# Side-chain replacements in a minibinder against an ABC transporter ATP-binding protein

The target was an ABC transporter ATP-binding protein, or possibly one domain of it.

Target sequence: MLISRHLSFGFNRHKILKDLSLNLENRNQIIALLGPNGAGKTTLLNIWAGFYQKYKGQISKDSYRAFLLPDSPFIPKDMTIESCLKDFKSLYSHFNEKRVRQMLKDLRLDPKKKVADYSKGMKEQLHLVFALAQDVDYYLLDEPLAGVDPLTREILIDLIKRYRRPNSVAIISTHLVQDMEELFDEVLMINDGKLILYENVRALQDDYRGLALDDIYKEVNRNVGTY

Starting binder: MDDDDDDDDDDDTLKSRLKYVTFLLENLKAEFKMDKAFVPFTTPPSDPPLRFKAISKLFRKFRRKVIKFLRRFIARLIRRRQ

In silico complex, binder last:
């Protein structure tokens, strides 16, 4: 279970996360982290991944493993996939090489090619492959579907559904859910560094008369019912 | 034959490789939980020596993996430039 208690992050006068508390269960789930750019999504993912450590509040100390897929490419263009495999295998105790090779086969990606020789869509697939190769409790995926063409989006969604460690949680940050609502079991809405809600998607939509998640987000933020 | 083009690619490649190594090591650090598990060597062991021994073993394993990875990565980097 990933537990965050009174989580704050930022400078003394400039806070990016503001007293955020929530509990994420270790269940087979896909969670949307929904909010606009600048809401604190990337910061929250980096804290959960252990990349940012100078926060106030508490994160679970010994209860989870996570792997962060950042929103920008991390594999150098002059590397081959095979070289990247060797690096991951040598560094990470929980790297699943068999899963990577199965994904590469399914995607028809040649591990001996340089990353520079792949299209943008294929590069997106490759970066997700290496994130899914880890046997972790939480896959922290920062805007993994942003700016991809519809076919690449379908491929990335299929990878996330099929190739996660069993009983793992995938957390996918996005500023718009659009037609991907069926992917998500739960939604975590964040704005201005604050947790707005954390709900089961179906239950939340029932409460809002079947509205789409993007419309619910707008409704919740427009209704500043602070009277 | 255009060394100017090679120079520009080398700068971008170096930045890209540094980003890659930094990313890999940040995720490795999180795997070993080094910031939360580290106990200073000068801290006197009291009656839980097993916890201190486990933390020291974890730190040595992390250091060994990092050194081994960097040696191989640098060697590959040098070969690719030749």
């Amino acid at each position: 279970m990933l537990i965050s208690r009174h989580l704050s992050f930022g400078f003394n006068r400039h806070k990016i996360l503001k007293d955020l508390s929530l509990n994420l269960e270790n269940r087979n789930q896909i969670i949307a982290l929904l909010g606009p750019n600048g809401a604190g999504k990337t910061t929250l993912l980096n804290i959960w991944a252990g990349f940012y450590q100078k926060y106030k509040g508490q994160i679970s100390k010994d209860s989870y493993r996570a792997f962060l897929l950042p929103d920008s490419p991390f594999i150098p263009k002059d590397m081959t996939i095979e070289s990247c495999l060797k690096d991951f295998k040598s560094l990470y105790s929980h790297f699943n090489e068999k899963r990577v090779r199965q994904m590469l086969k399914d995607l028809r990606l040649d591990p001996k090619k340089k990353v520079a020789d792949y299209s943008k869509g294929m590069k997106e697939q490759l970066h997700l492959v290496f994130a899914l190769a880890q046997d972790v409790d939480y896959y922290l995926l920062d805007e993994p579907l942003a700016g991809v063409d519809p076919l690449t989006r379908e491929i990335l969604i299929d990878l996330i559904k099929r190739y996660r460690r069993p009983n793992s949680v995938a957390i996918i940050s996005t500023h718009l859910v659009q037609d991907m609502e069926e992917l998500f079991d739960e939604v975590l809405m964040i704005n201005d560094g604050k947790l707005i809600l954390y709900e089961n998607v179906r239950a939340l939509q029932d409460d809002y008369r079947g509205l789409a998640l993007d419309d619910i987000y707008k409704e919740v933020n427009r209704n500043v019912g602070t009277y | 034959m255009d060394d100017d083009d090679d120079d520009d690619d080398d700068d971008d490649t170096l930045k890209s490789r540094l980003k890659y190594v930094t990313f890999l090591l940040e995720n490795l650090k999180a795997e070993f939980k080094m910031d939360k598990a580290f106990v200073p060597f000068t801290t006197p062991p009291s009656d839980p020596p097993l916890r201190f021994k486990a933390i020291s073993k974890l730190f040595r394993k992390f250091r060994r993996k990092v050194i081994k990875f960097l040696r191989r990565f640098i060697a590959r980097l040098i070969r690719r430039r030749q």

All structures and binding outcomes described here were predicted computationally, and none was measured.

## The first helix and the target's aromatic surface

The first mutant had asparagine in place of the binder's Tyr20 and leucine in place of Asn27, both in helix 1. Its predicted affinity fell far below that of the starting design, which remained the incumbent, or best design so far. Tyr20 had lain against target Phe74, Pro76, Met79 and Cys84 and hydrogen-bonded to Asp87, while Asn27 had touched target Phe51, Phe67 and Tyr92. The mutant could not be placed reliably. Losing the broad tyrosine ring was a plausible cause, although the replacements could not be judged separately.

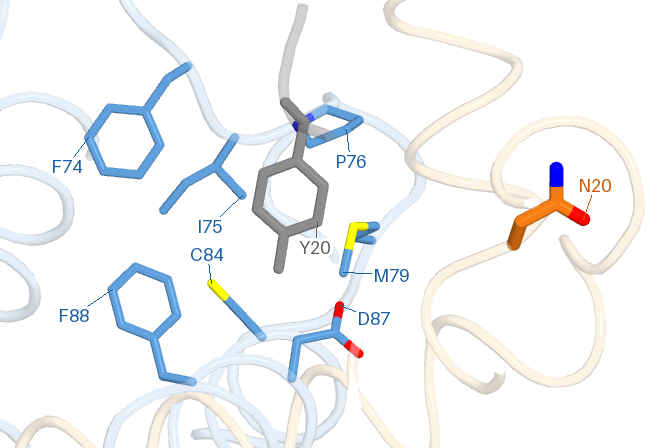
Asparagine (orange) in place of Tyr20 (gray), laid onto the earlier pose, with target residues including Phe74, Pro76, Met79 and Asp87 in blue. Only one of the repeated predictions is pictured each time, with dashes for its possible hydrogen bonds; only those that persist from model to model count as bonds in the text.

With aspartate in place of Ser16 and phenylalanine in place of Asn27, the binder was predicted to bind worse than the incumbent. Ser16 had only grazed the target loop from Phe74 to Lys77, whereas Asn27 had sat against aromatic rings where extra bulk might fit poorly. No dependable pose emerged to show which replacement mattered.

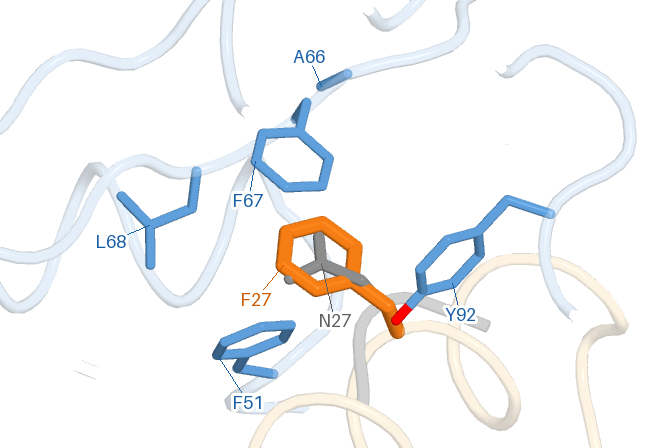
Phenylalanine in place of Asn27, with target Phe51, Phe67, Leu68 and Tyr92.

The mutant with methionine in place of Ser16 and leucine in place of Phe69 underperformed the incumbent in predicted binding. Phe69, in helix 2, had rested against target Asp87 and Leu91. Leucine may have covered that surface less well, but the pose was uncertain and the methionine could also have been responsible.

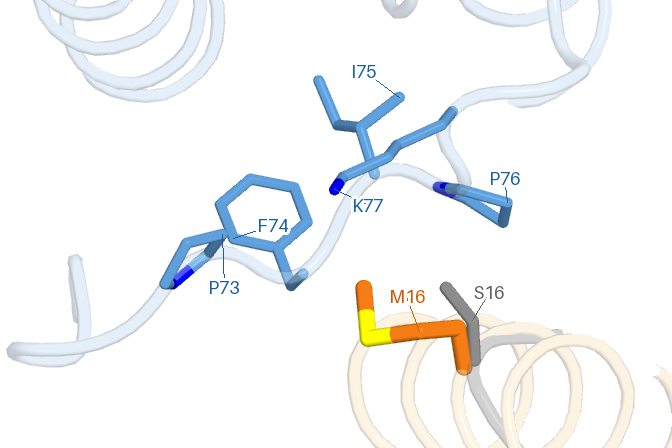
Methionine in place of Ser16, beside the target loop from Pro73 to Lys77.

As for alanine in place of Leu28 together with glutamine in place of Met34, the binder ended up with far better predicted binding. This mutant became the incumbent, and both replacements were carried forward. Ala28 still touched target Leu91 and Tyr92 despite its smaller size. Met34 had made no consistent contact, but Gln34, whose amide suits polar partners, lay against target Arg65 and hydrogen-bonded to the backbone of Ala66.

Nearby, binder Asp35 gained a salt bridge to target Arg65 and a hydrogen bond to target His94, whose backbone now bonded to binder Glu31. Binder Lys65 lost its bond to the backbone of target Leu91. Less bulk at position 28 and an amide at 34 may together have seated the helix better, but neither was tested alone.

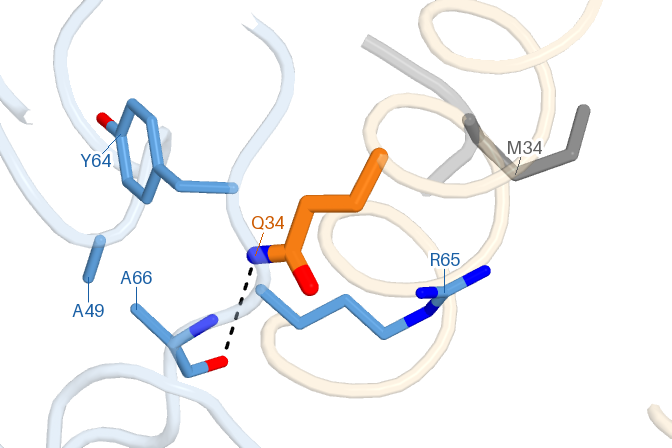
Glutamine in place of Met34, with the old binder laid onto the new pose beside target Ala49, Tyr64, Arg65 and Ala66.

Glutamine in place of Phe23 and arginine in place of Leu24 left the binder's modelled hold far looser than the incumbent's. Phe23 had contacted target Phe67, Pro70 and Phe74, and Leu24 had nestled against target Phe88, Leu91 and Tyr92. No trustworthy pose was obtained, but burying an amide and a charge against so hydrophobic a surface would probably be costly.

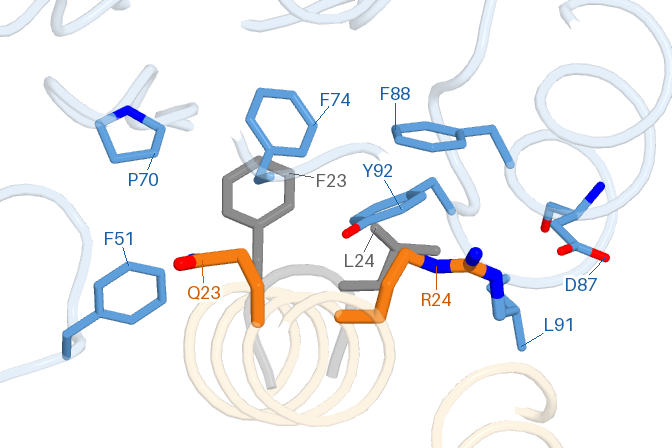
Arginine in place of Leu24 and glutamine in place of Phe23, with target Pro70, Phe74, Phe88, Leu91 and Tyr92.

For the mutant with only tyrosine in place of Leu24, predicted affinity fell steeply. Tyr24 still touched target Leu91 and Tyr92, but lacked leucine's contact with Phe88 and its backbone hydrogen bond to Tyr92. Binder Lys19 also lost its bonds to target Ser72 and Pro73. The ring appeared too large for the site and may have disturbed the neighbouring helical turn.

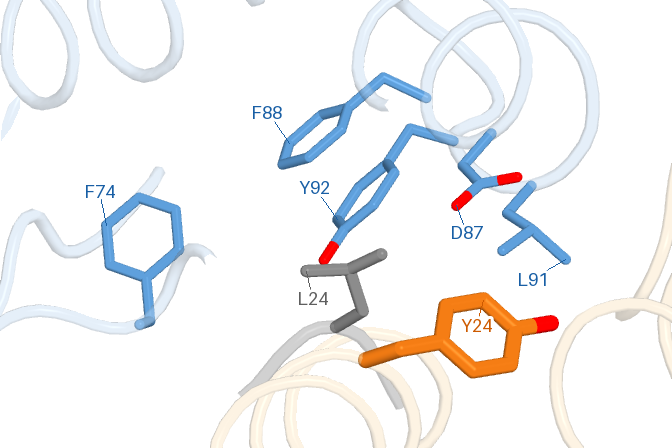
Tyrosine in place of Leu24, with target Phe74, Phe88, Leu91 and Tyr92.

With valine in place of Asn27, the binder was expected to bind worse than the incumbent. Valine touched the same target residues, Phe51, Phe67 and Tyr92, so the contacts did not explain the decline. Its branched shape, less favourable in a helix, or its lack of an amide may have contributed.

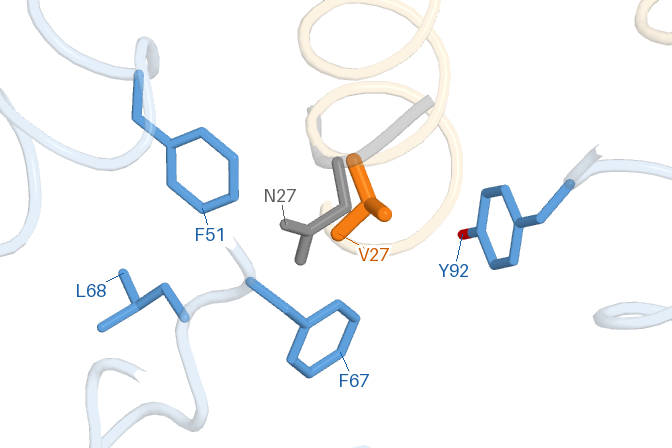
Valine in place of Asn27, with target Phe51, Phe67, Leu68 and Tyr92.

The mutant with arginine in place of Lys19 and aspartate in place of Ala30 fell far short of the incumbent in computed binding. Lys19 had hydrogen-bonded to target Ser72 and the backbone of Pro73, whereas arginine merely brushed Pro73. Ala30 had touched target Phe51, a contact that aspartate gave up. The pose shifted, and binder Gln34 parted from target Arg65 and Ala66. A carboxylate beside an aromatic ring could have caused the movement, although the arginine could not be excluded.

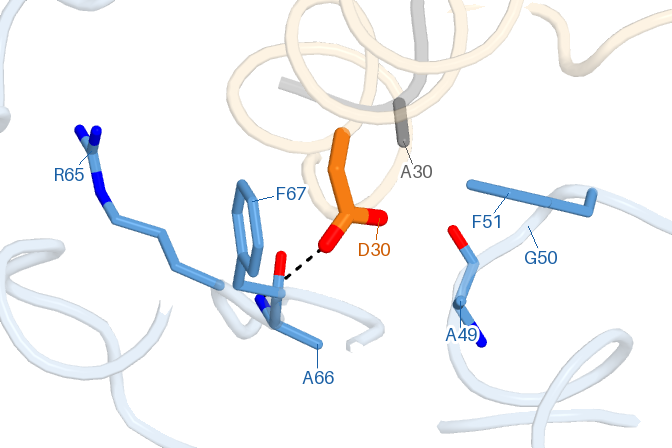
Aspartate in place of Ala30, with target Phe51, Arg65, Ala66 and Phe67.

## The second helix beside target Leu91

As for isoleucine in place of Val66, the binder ended up with weaker predicted binding. Either side chain scarcely reached target Leu91, so the local contacts offered little explanation, although binder Ala28 lost its own contact with that leucine.

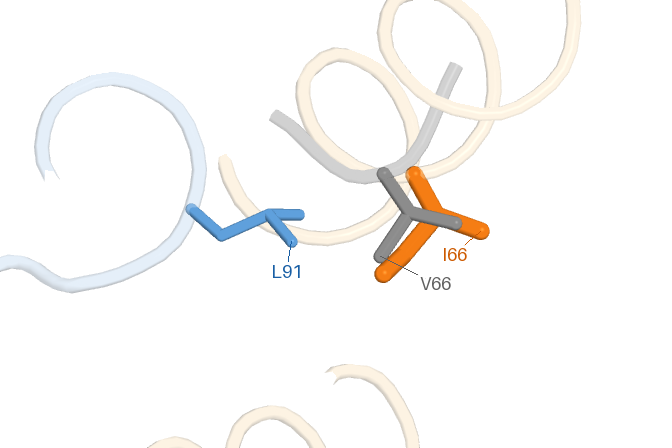
Isoleucine in place of Val66, with target Leu91.

Threonine in place of the binder's Lys65 left the predicted hold much looser. Lysine had lain along target Leu91 and hydrogen-bonded to Ser93, whereas threonine made no lasting contact. Binder Phe69 also came away from target Asp87 and Leu91, and new contacts, including a salt bridge from binder Lys61 to Asp87, did not compensate. The position seemed to need lysine's long aliphatic stem and polar tip.

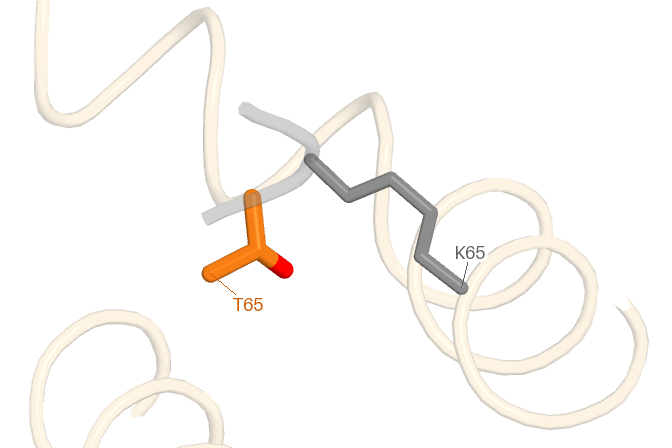
Threonine in place of Lys65, with the old binder laid onto the new pose and no target residue near enough to draw.

## The hydrophobic centre and its polar margins

For the mutant with valine in place of Ser16 and tryptophan in place of Asn27, predicted affinity dropped sharply. Val16 gained contact with target Pro76, and Trp27 added target Leu68 to asparagine's partners. However, binder Lys19 lost its bond to target Pro73, and binder Ala28 left target Leu91. Extra packing may have come at the expense of the surrounding fit, though neither replacement could be singled out.

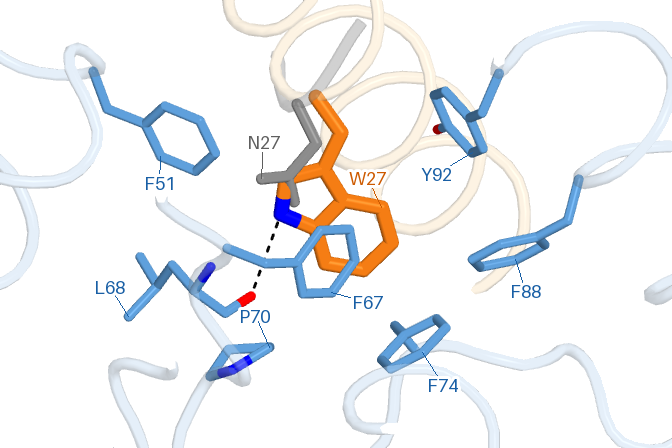
Tryptophan in place of Asn27, with target Phe51, Phe67, Leu68 and Tyr92 among its neighbours.

With glutamate in place of Arg17 and isoleucine in place of Leu24, the binder was predicted to bind far worse. Arg17 had rested on target Pro76 and formed a salt bridge with Asp78, whereas glutamate put a negative charge beside that acid. Ile24 retained leucine's contacts and added target Asp87. Charge repulsion was therefore the readier explanation, but an effect of isoleucine's shape remained possible.

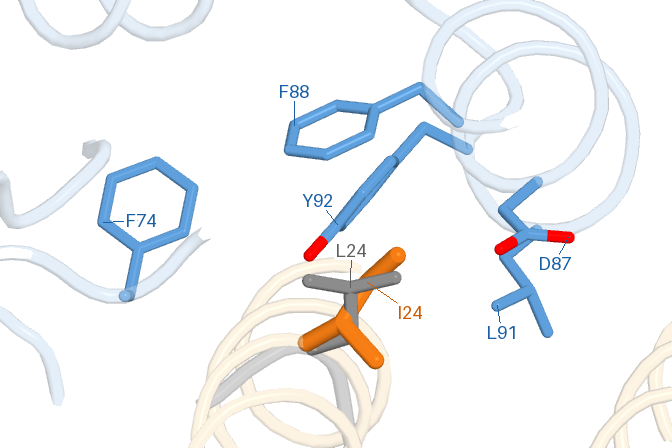
Isoleucine in place of Leu24, with target Asp87, Phe88, Leu91 and Tyr92.

The mutant with aspartate in place of Glu31 greatly underperformed the incumbent in modelled binding. Glutamate had extended along target Tyr92, Ser93 and His94, hydrogen-bonding to the backbone at Ser93 and His94. Aspartate kept only the Tyr92 contact and the Ser93 bond. Since the charge was unchanged, the shorter reach was the likely cause.

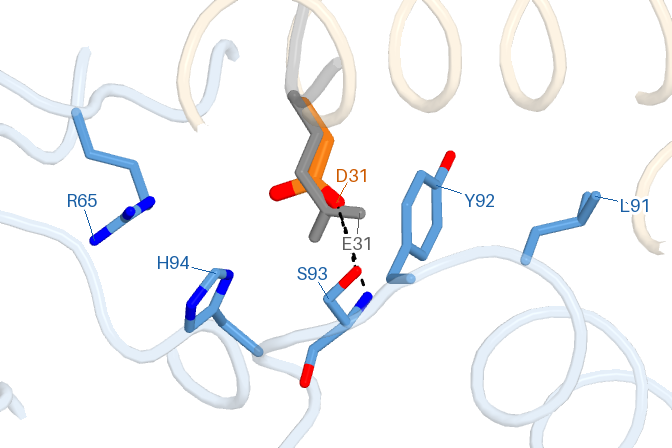
Aspartate in place of Glu31, with target Arg65, Tyr92, Ser93 and His94.

As for serine in place of Lys65, the binder ended up with far weaker predicted binding. Like threonine, serine lost the contacts with target Leu91 and Ser93, and binder Phe69 again disengaged from target Asp87 and Leu91. This agreement suggested that a short polar side chain could not substitute for lysine.

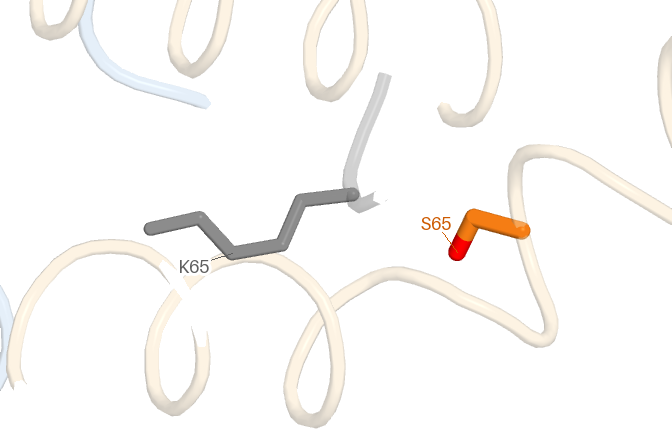
Serine in place of Lys65, with the old binder laid onto the new pose and no target residue within drawing distance.

Phenylalanine in place of Tyr20 left the computed hold looser than the incumbent's. The ring kept its neighbours and added target Ile75 and Phe88, but without a hydroxyl it could not hydrogen-bond to target Asp87. Binder Lys19 also lost its bond to target Ser72. The wider hydrophobic contact apparently did not repay these polar losses.

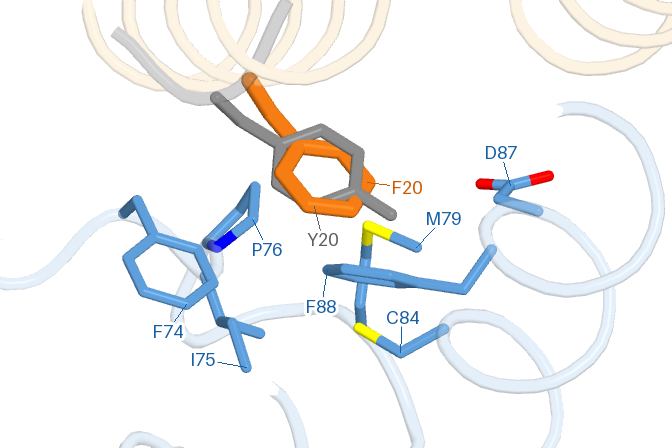
Phenylalanine in place of Tyr20, with target Phe74, Ile75, Met79, Asp87 and Phe88.

For the mutant with isoleucine in place of Phe23, predicted affinity rose, and the replacement was carried forward in a new incumbent. Ile23 kept contact with target Pro70 and Phe74 but no longer reached Phe67. Meanwhile, binder Lys19 gained contact with target Phe74, and binder Tyr20 with target Ile75. A smaller side chain that remained hydrophobic, unlike the earlier glutamine, may have let the helix settle closer to this loop.

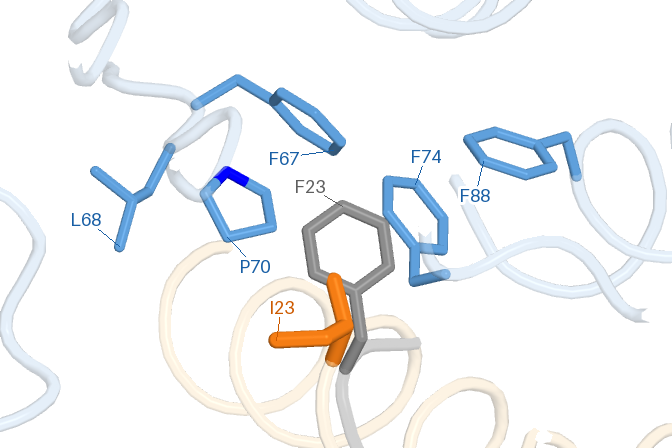
Isoleucine in place of Phe23, with target Phe67, Pro70, Phe74 and Phe88.

With arginine in place of Phe69 and lysine in place of Arg76, both in helix 2, the binder was predicted to bind far worse than the new incumbent. Phe69 had covered target Asp87 and Leu91, and Arg76 had formed a salt bridge with Asp87. Neither new residue held a stable contact, and binder Lys65 lost target Leu91 and Ser93. This stretch of the helix seemed to have disengaged, though each replacement's share was unresolved.

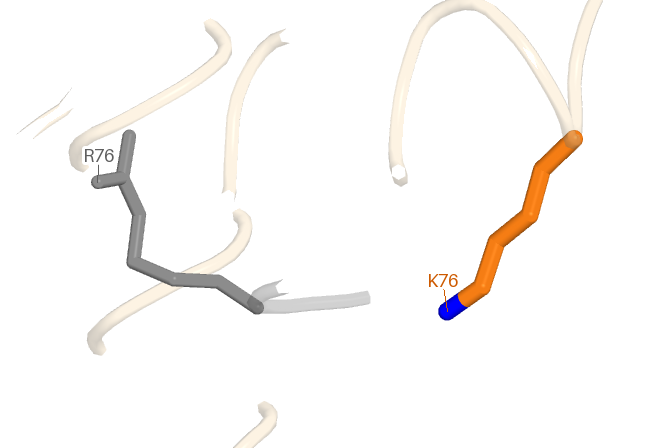
Lysine in place of Arg76, with the old binder laid onto the new pose and no target residue close enough to show.

## The interface as a whole

The best design carried alanine in place of Leu28, glutamine in place of Met34 and isoleucine in place of Phe23. Its interface was modelled with confidence, and its predicted binding was far better than that of the starting design.

Final binder: MDDDDDDDDDDDTLKSRLKYVTILLENAKAEFKQDKAFVPFTTPPSDPPLRFKAISKLFRKFRRKVIKFLRRFIARLIRRRQ

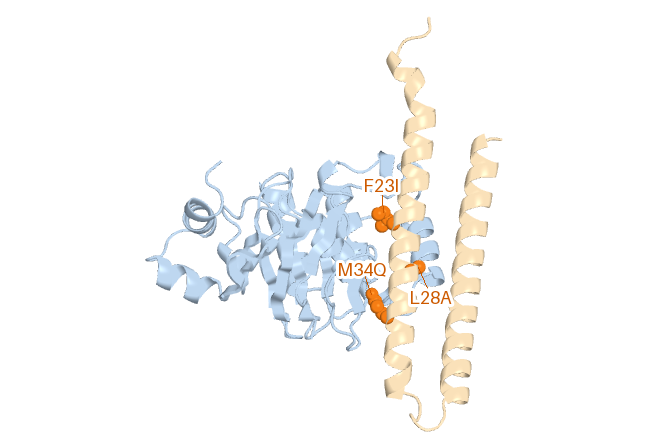
The final complex, with the target in pale blue, the binder in pale orange and the replaced side chains as orange spheres.

The predictions favoured a first helix that met the target's aromatic surface with closely fitted side chains. These were tyrosine at binder position 20, with its hydroxyl bonded to target Asp87, isoleucine at 23 against target Pro70 and Phe74, and leucine at 24 against target Phe88, Leu91 and Tyr92. No mutant with a hydrophobic residue at 27 matched the asparagine-bearing incumbent, and in the final design Asn27 hydrogen-bonded to the backbone of target Leu68. Alanine at 28 and glutamine at 34 were favoured as a pair.

Around this centre, the favoured design used charged side chains with sufficient reach. Binder Arg17 met target Asp78, binder Lys19 met target Ser72 and Pro73, binder Glu31 met target Ser93 and His94, and binder Asp35 met target Arg65. On the second helix, Lys65 and Phe69 covered target Leu91, while binder Arg72 and Arg76 paired with target Asp87.

The predictions argued most directly against shortening binder Glu31 or Lys65, putting tyrosine at 24 and removing the hydroxyl at 20, and they also disfavoured valine at 27 and isoleucine at 66. Paired replacements further cautioned against charges on the hydrophobic face and an acid beside target Asp78. Added hydrophobic contact was not in itself a reliable route to better predicted binding.